The target is the MD-2-related lipid-recognition domain-containing protein from Sophophora.

Target sequence: MRYKFVLWLLFATIVGLVESKNDFEMQFENFTCSTDDDKGIFIQEFKCGLSKNLKRRTFSMEFMLKQTLNDHDFFMTIVLPRPNMRMDFVLLNLTTDGCQLLANKNQVPLMHMGRSLVERYSNLPKQCPFETGITYYIRGFRMDLSLIPAVEMETPVKVVLGYQRKHLTLVRGHLVARVQRTVTGGKKSKV

Starting nanobody, numbered sequentially rather than by an antibody scheme: EVQLVESGGGVVQPGRSLRLSCAASGFTISHYFIHWVRQAPGKGLEWIGNIAPFGWFNYNPSLKSLVTISRDDSTNTLYLQMNSLRAEDTAIYYCARPRSRLEPDAEYLDYWGKGTLVTVSS

Predicted starting complex, target first:
């Protein structure tokens, strides 16, 4: 038996908890919000942003309604910009019943996972309606790449998402992110 | 063990339609960008389009009105529907897959089928 092999196994076990399981991370680069509720009929307050910690960027958003929102649609578009082909490749482009999404029912697997991930960062209701007088929020959200299909490359990502009702966009988020290789500081995470 | 097998090519008259198939084995087709690419005689490779892992489509803008890509996850098969075929659509048609699940670029396609020949002639 080679003692170098045993030492390597012990080292790889310790480093594996830090490095070999997460070769890639999602870094949020920009997050802006808007609403098309120009007359202020539905939205009382709406704000969002990224955390100041550049190494562990998280996003947050919050909103409060002027009236009860009994139904709505959720929309989300995820694209991968391809400048060398002068186009964006669509990874996901859906609109779904927002009440079913809040209850996490009848969702495609990606949306079921996304709703579950958001739960622990948010006070979103588990069913409609959204009520007035409550500040709804997502706070300190980080994407855990271990819960999506294996990520094996660096890529920019753009996400547009939000809620709409009868074609009026109530809240819209524009997220710019990058999937990037983690910096290990000299650790051996070769795989 | 990764294999892609194209079929459905042949001789077809101008103005007709044709559907090509790409049977995949050794991997789950819905986990990757899968591309259709063609090569006309004496020409370089031309990217036709792809289907993303979650089932959304991307097309070469110059071909978008002429082709439709679809996927049947239960048979692990990708399809290319071509309509109103012209002589310039004569080519060998390939399906291809990158190494990585989220690799979208057509320049880094590592796994190719043998291709299927489509000849559009009267």
């Amino acid at each position: 038996m080679r003692y170098k092999f045993v030492l390597w196994l012990l080292f790889a076990t310790i480093v594996g908890l830090v490095e070999s399981k997460n070769d890639f991370e999602m870094q949020f680069e920009n997050f802006t919000c808007s609403t098309d509720d120009d007359k202020g009929i539905f939205i009382q307050e709406f704000k969002c942003g990224l955390s100041k910690n550049l190494k562990r960027r998280t996003f947050s958003m919050e909103f409060m309604l002027k009236q009860t929102l009994n139904d709505h649609d959720f929309f989300m578009t995820i694209v991968l910009p391809r400048p060398n082909m002068r186009m964006d490749f669509v990874l996901l482009n859906l609109t779904t019943d927002g009440c079913q999404l809040l209850a996490n029912k009848n969702q495609v697997p990606l949306m079921h996972m996304g709703r579950s991930l958001v739960e622990r960062y948010s006070n979103l209701p588990k069913q409609c309606p959204f009520e007035t007088g409550i500040t709804y929020y997502i706070r300190g959200f980080r994407m855990d790449l271990s819960l999506i299909p294996a990520v094996e490359m660096e890529t920019p990502v753009k996400v547009v998402l939000g809620y709409q009702r009868k074609h009026l966009t109530l809240v819209r988020g524009h997220l710019v992110a990058r999937v990037q290789r983690t910096v290990t500081g000299g650790k051996k995470s070769k795989v | 063990e990764v294999q892609l097998v194209e079929s459905g090519g042949g001789v077809v008259q101008p103005g007709r339609s044709l559907r090509l198939s790409c049977a995949a084995s050794g991997f789950t087709i819905s986990h990757y960008f899968i591309h259709w690419v063609r090569q006309a005689p004496g020409k370089g490779l031309e990217w036709i389009g792809n289907i993303a892992p979650f089932g959304w489509f991307n097309y070469n803008p110059s071909l978008k009105s002429l082709v439709t890509i679809s996927r049947d996850d239960s048979t692990n098969t990708l399809y290319l529907q071509m309509n109103s075929l012209r002589a310039e659509d004569t080519a060998i048609y390939y399906c291809a897959r990158p190494r990585s699940r989220l690799e979208p670029d057509a320049e880094y396609l590592d796994y190719w089928g043998k291709g299927t020949l489509v000849t559009v002639s009267s």

All structures and binding outcomes here are computed predictions, with no measurements behind them.

The first candidate puts tyrosine in place of Ser100, a binder CDR3 residue that only grazes the target's Glu152. The modelled interface improves greatly, and this becomes the baseline. Tyr100 lies against target Glu152 and Met153, and the backbone of neighbouring Arg101 gains a hydrogen bond to that glutamate. The added surface probably outweighs the losses, which include a salt bridge from binder Asp105 to target Arg82.

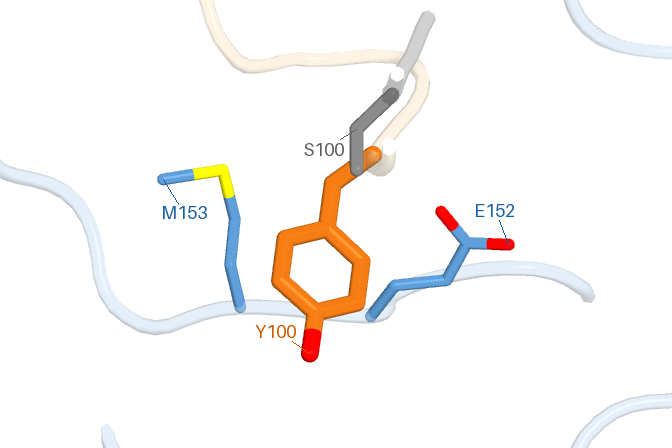
Tyrosine in place of Ser100, with the old side chain gray, the new one orange and target Glu152 and Met153 blue. The close-ups each come from a single predicted structure, whose polar contacts are dashed; the text follows the consensus of the predictions, so the two can differ.

Next come leucine in place of Asn58 in CDR2 and isoleucine in place of Arg101 in CDR3. The asparagine touches target Phe89 and Val90, hydrogen bonding to the latter's backbone; the arginine meets target Ala150 and forms a salt bridge with Glu152. The pair comes out far behind in the prediction, with no reliable pose. Both swaps remove polar interactions, so either could be responsible.

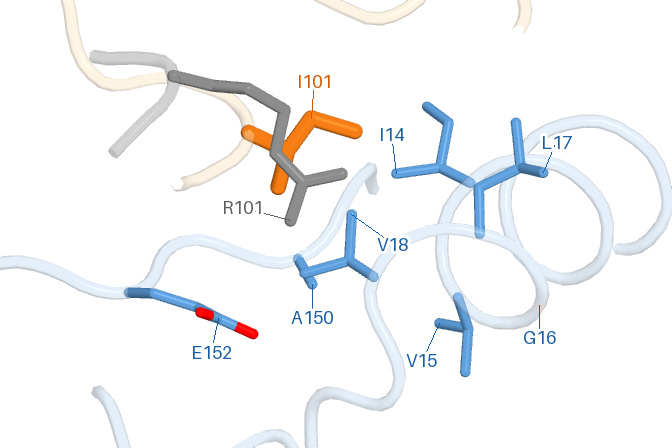
Isoleucine in place of Arg101, with target residues including Ala150 and Glu152.

Leucine in place of Ser30 alters a CDR1 position with no lasting target contact. The swap is predicted to weaken binding sharply. No dependable complex emerges, and the contacts do not explain why.

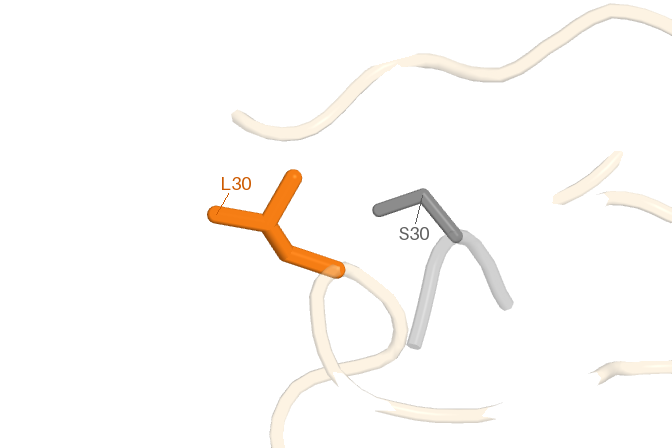
Leucine in place of Ser30, with no target residue near enough to draw.

Aspartate in place of Asn58 changes the residue that bonds to the backbone of target Val90. This is expected to hurt badly, and the binder's placement becomes uncertain. Aspartate has nearly the same shape but is charged and lacks the amide's hydrogen bond donor, suggesting that shape alone is insufficient.

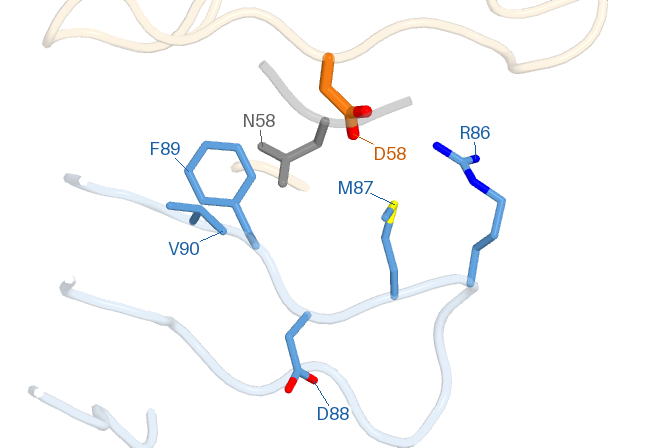
Aspartate in place of Asn58, beside target Arg86 through Val90.

Another candidate combines tyrosine in place of Phe33, whose CDR1 ring rests on target Leu80 and Leu91, with aspartate in place of Tyr100, which covers target Glu152 and Met153. The modelled interface deteriorates severely, leaving no trustworthy pose. A hydroxyl among leucines could be costly, as could an acid beside a glutamate, but the effects cannot be separated.

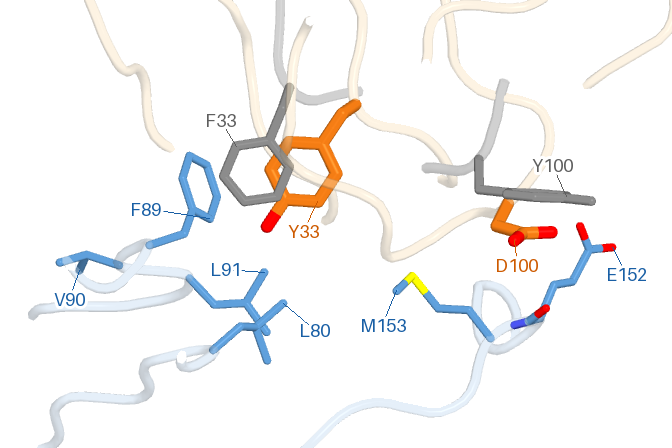
Tyrosine in place of Phe33 and aspartate in place of Tyr100, with target residues including Leu80, Leu91, Glu152 and Met153.

Glutamine in place of Asn58 lengthens the side chain facing target Phe89 and Val90 by one carbon. It falls far behind the baseline in the prediction, without a convincing bound arrangement. Since the amide survives, its exact reach to the target backbone seems to matter.

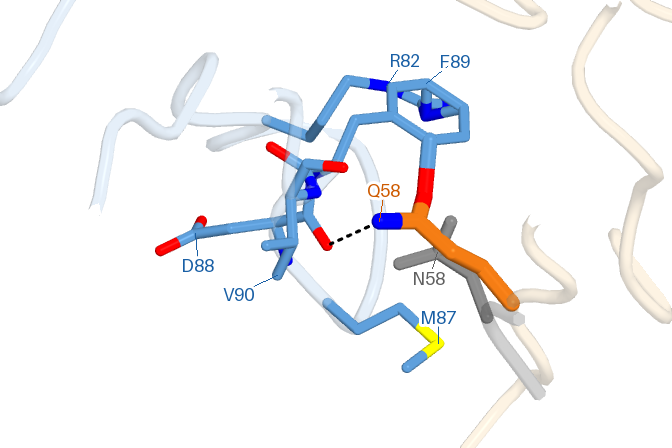
Glutamine in place of Asn58, near target Arg82 and Met87 through Val90.

In CDR3, tryptophan goes in place of Asp105, which leans on target Met85. Binding is predicted to weaken greatly. The binder cannot be placed with confidence, perhaps because the loop has no room for so large a ring.

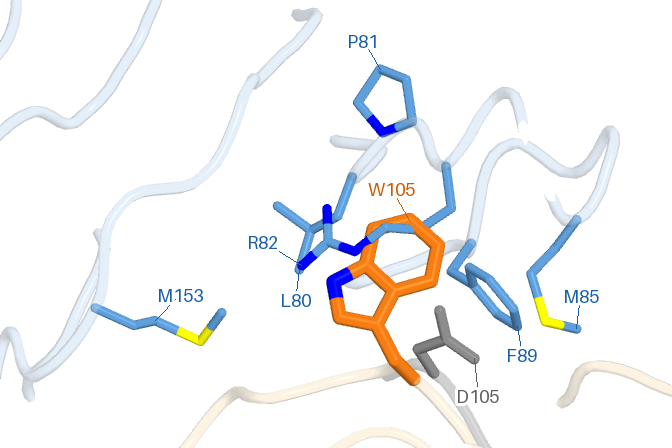
Tryptophan in place of Asp105, overlaid on the baseline pose near target Arg82, Met85 and Phe89.

Leucine in place of Pro104 changes the adjacent binder residue, which nestles against target Leu80, Arg82 and Phe89. This swap is expected to hurt considerably and yields no reliable pose. Leucine is also hydrophobic, so proline's compact shape or its restraint on the backbone may be what counts.

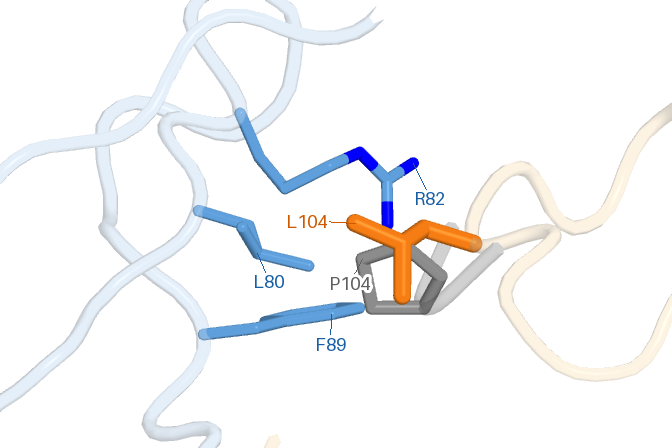
Leucine in place of Pro104, with target Leu80, Arg82 and Phe89.

In CDR2, arginine goes in place of Asn50, which just brushes target Phe89. The candidate comes out far behind in the prediction, its binding geometry unresolved. A long, charged side chain plausibly crowds this hydrophobic patch.

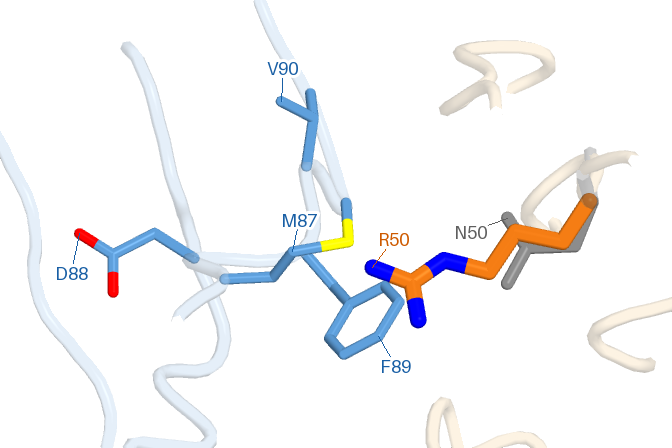
Arginine in place of Asn50, overlaid on the baseline pose beside target Met87 through Val90.

Proline in place of Arg101 changes a residue that touches target Ala150 and holds Glu152 through both side chain and backbone. The modelled interface deteriorates markedly. The pose shifts, and Pro101 keeps only the alanine contact. Proline has neither a positive charge nor a backbone NH, which probably explains the lost grip on the glutamate.

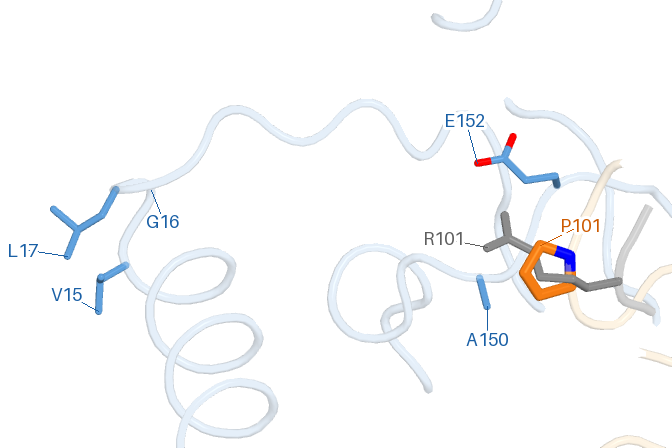
Proline in place of Arg101, with target residues including Ala150 and Glu152.

Glycine in place of Tyr32, a CDR1 residue without a steady target partner, comes together with serine in place of Asn58, which contacts target Phe89 and Val90. The combination is predicted to weaken binding greatly, and no credible pose results. Serine may be too short to reach the target backbone, or glycine may loosen CDR1.

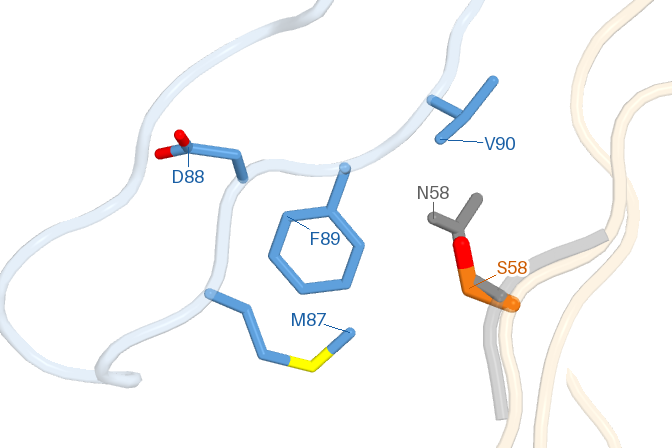
Serine in place of Asn58, overlaid on the baseline pose beside target Met87 through Val90.

Isoleucine in place of Tyr100 exchanges the ring on target Glu152 and Met153 for a branched side chain. The prediction puts it far behind. Ile100 still touches the glutamate but misses the methionine, and binder Arg101 loses its backbone hydrogen bond. Serine lacked the same contacts, so the ring's reach appears more useful than hydrophobicity alone.

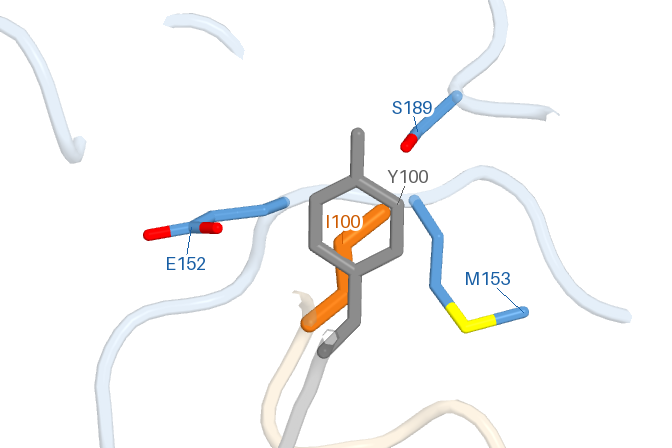
Isoleucine in place of Tyr100, with target Glu152, Met153 and Ser189.

The next candidate has valine in place of Tyr32, which makes no regular target contact, and tryptophan in place of Asp105, which touches target Met85. Together they are expected to hurt severely, and the pose is uncertain. The tryptophan alone was already very costly, so little can be inferred about the valine.

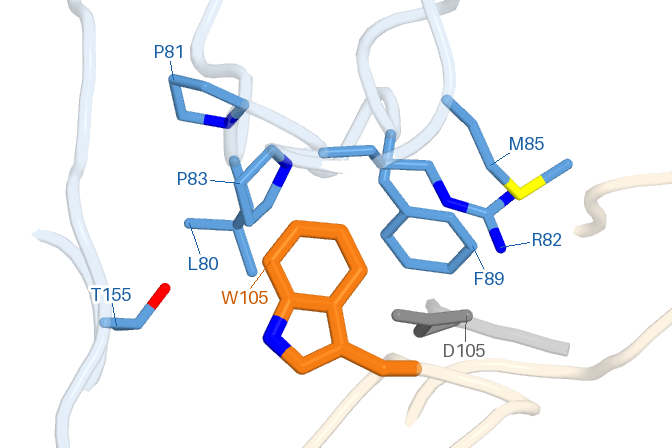
Tryptophan in place of Asp105, with target residues including Arg82, Pro83 and Met85.

Proline in place of Ala106 alters a CDR3 position that has no consistent contact with the target. The modelled interface improves, and the swap joins the baseline. Pro106 settles against target Met85 and Phe89, while binder Asp105 leaves that methionine and binder Leu102 regains target Val151. The ring probably adds hydrophobic contact and may also steady the loop.

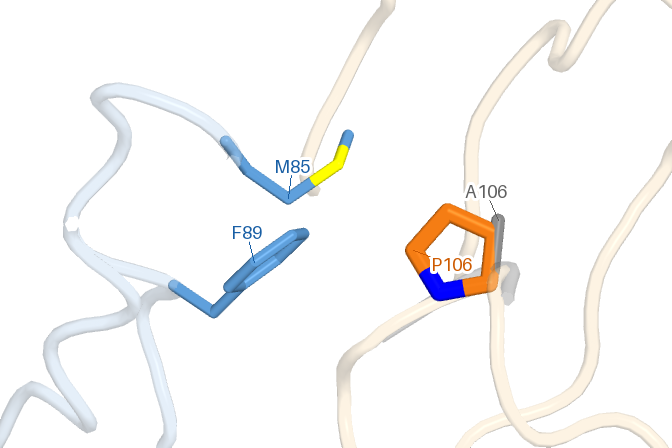
Proline in place of Ala106, with target Met85 and Phe89.

On this baseline, valine goes in place of Asn58, which now touches target Met87 as well as Phe89 and Val90. Predicted binding weakens drastically, with no dependable pose. Valine's side chain cannot hydrogen bond, and all the swaps here fit a need for a precisely placed amide.

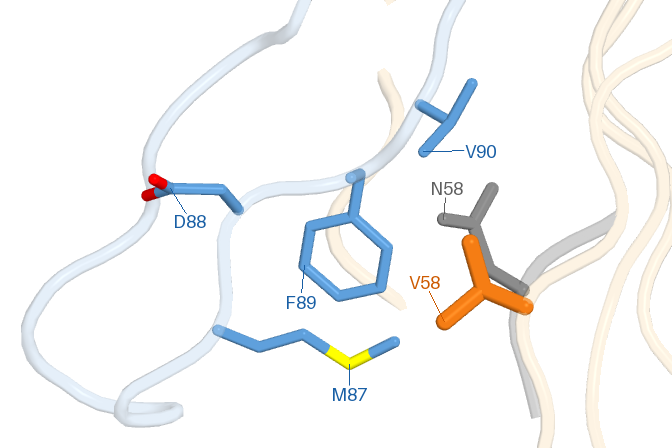
Valine in place of Asn58, overlaid on the baseline pose beside target Met87 through Val90.

Serine in place of His31, a CDR1 residue with no persistent target contact, is paired with leucine in place of Phe54, which rests on target Leu91, Leu92 and Leu110 from CDR2. The candidate comes out ahead in the prediction, and both swaps are kept. Ser31 still lacks a steady partner, and Leu54 retains only target Leu92. Binder Trp56 gains contact with target Leu91 but loses its hydrogen bond to the Asn93 backbone, while binder Arg101 gains one to the backbone of target Pro149. These mixed changes offer no clear explanation, and neither swap can be credited alone.

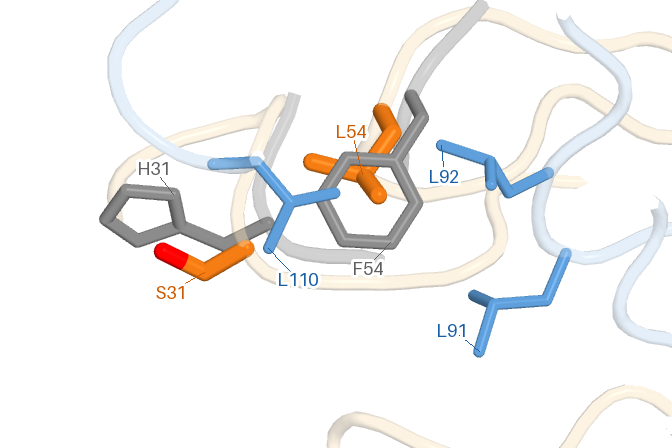
Leucine in place of Phe54 and serine in place of His31, with target Leu91, Leu92 and Leu110.

The best design overall carries Ser31, Leu54, Tyr100 and Pro106. It comes out far ahead of the start in the prediction, with a confidently modelled interface.

Its sequence: EVQLVESGGGVVQPGRSLRLSCAASGFTISSYFIHWVRQAPGKGLEWIGNIAPLGWFNYNPSLKSLVTISRDDSTNTLYLQMNSLRAEDTAIYYCARPRYRLEPDPEYLDYWGKGTLVTVSS

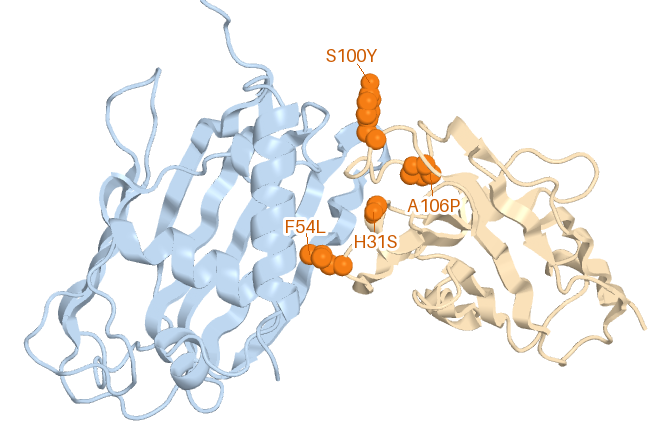
The whole final complex, with the target pale blue, the binder pale orange and side chains that differ from the start as orange spheres.

Against this target, the predictions favor hydrophobic cover for the strand residues Leu80 and Phe89 through Leu92, supplied by binder Phe33, Trp47, Ala52, Leu54 and Trp56. Binder position 58 is best left as asparagine, bonding to the backbone of target Val90. In CDR3, they favor tyrosine at 100 against target Glu152 and Met153, arginine at 101 to pair with that glutamate, and compact prolines at 104 and 106 around target Phe89.

They argue against large side chains such as arginine at binder position 50 or tryptophan at 105, against leucine at 30 despite that position's lack of steady contacts, and against giving up the amide at 58, the aromatic ring at 100 or the charge and backbone donor at 101.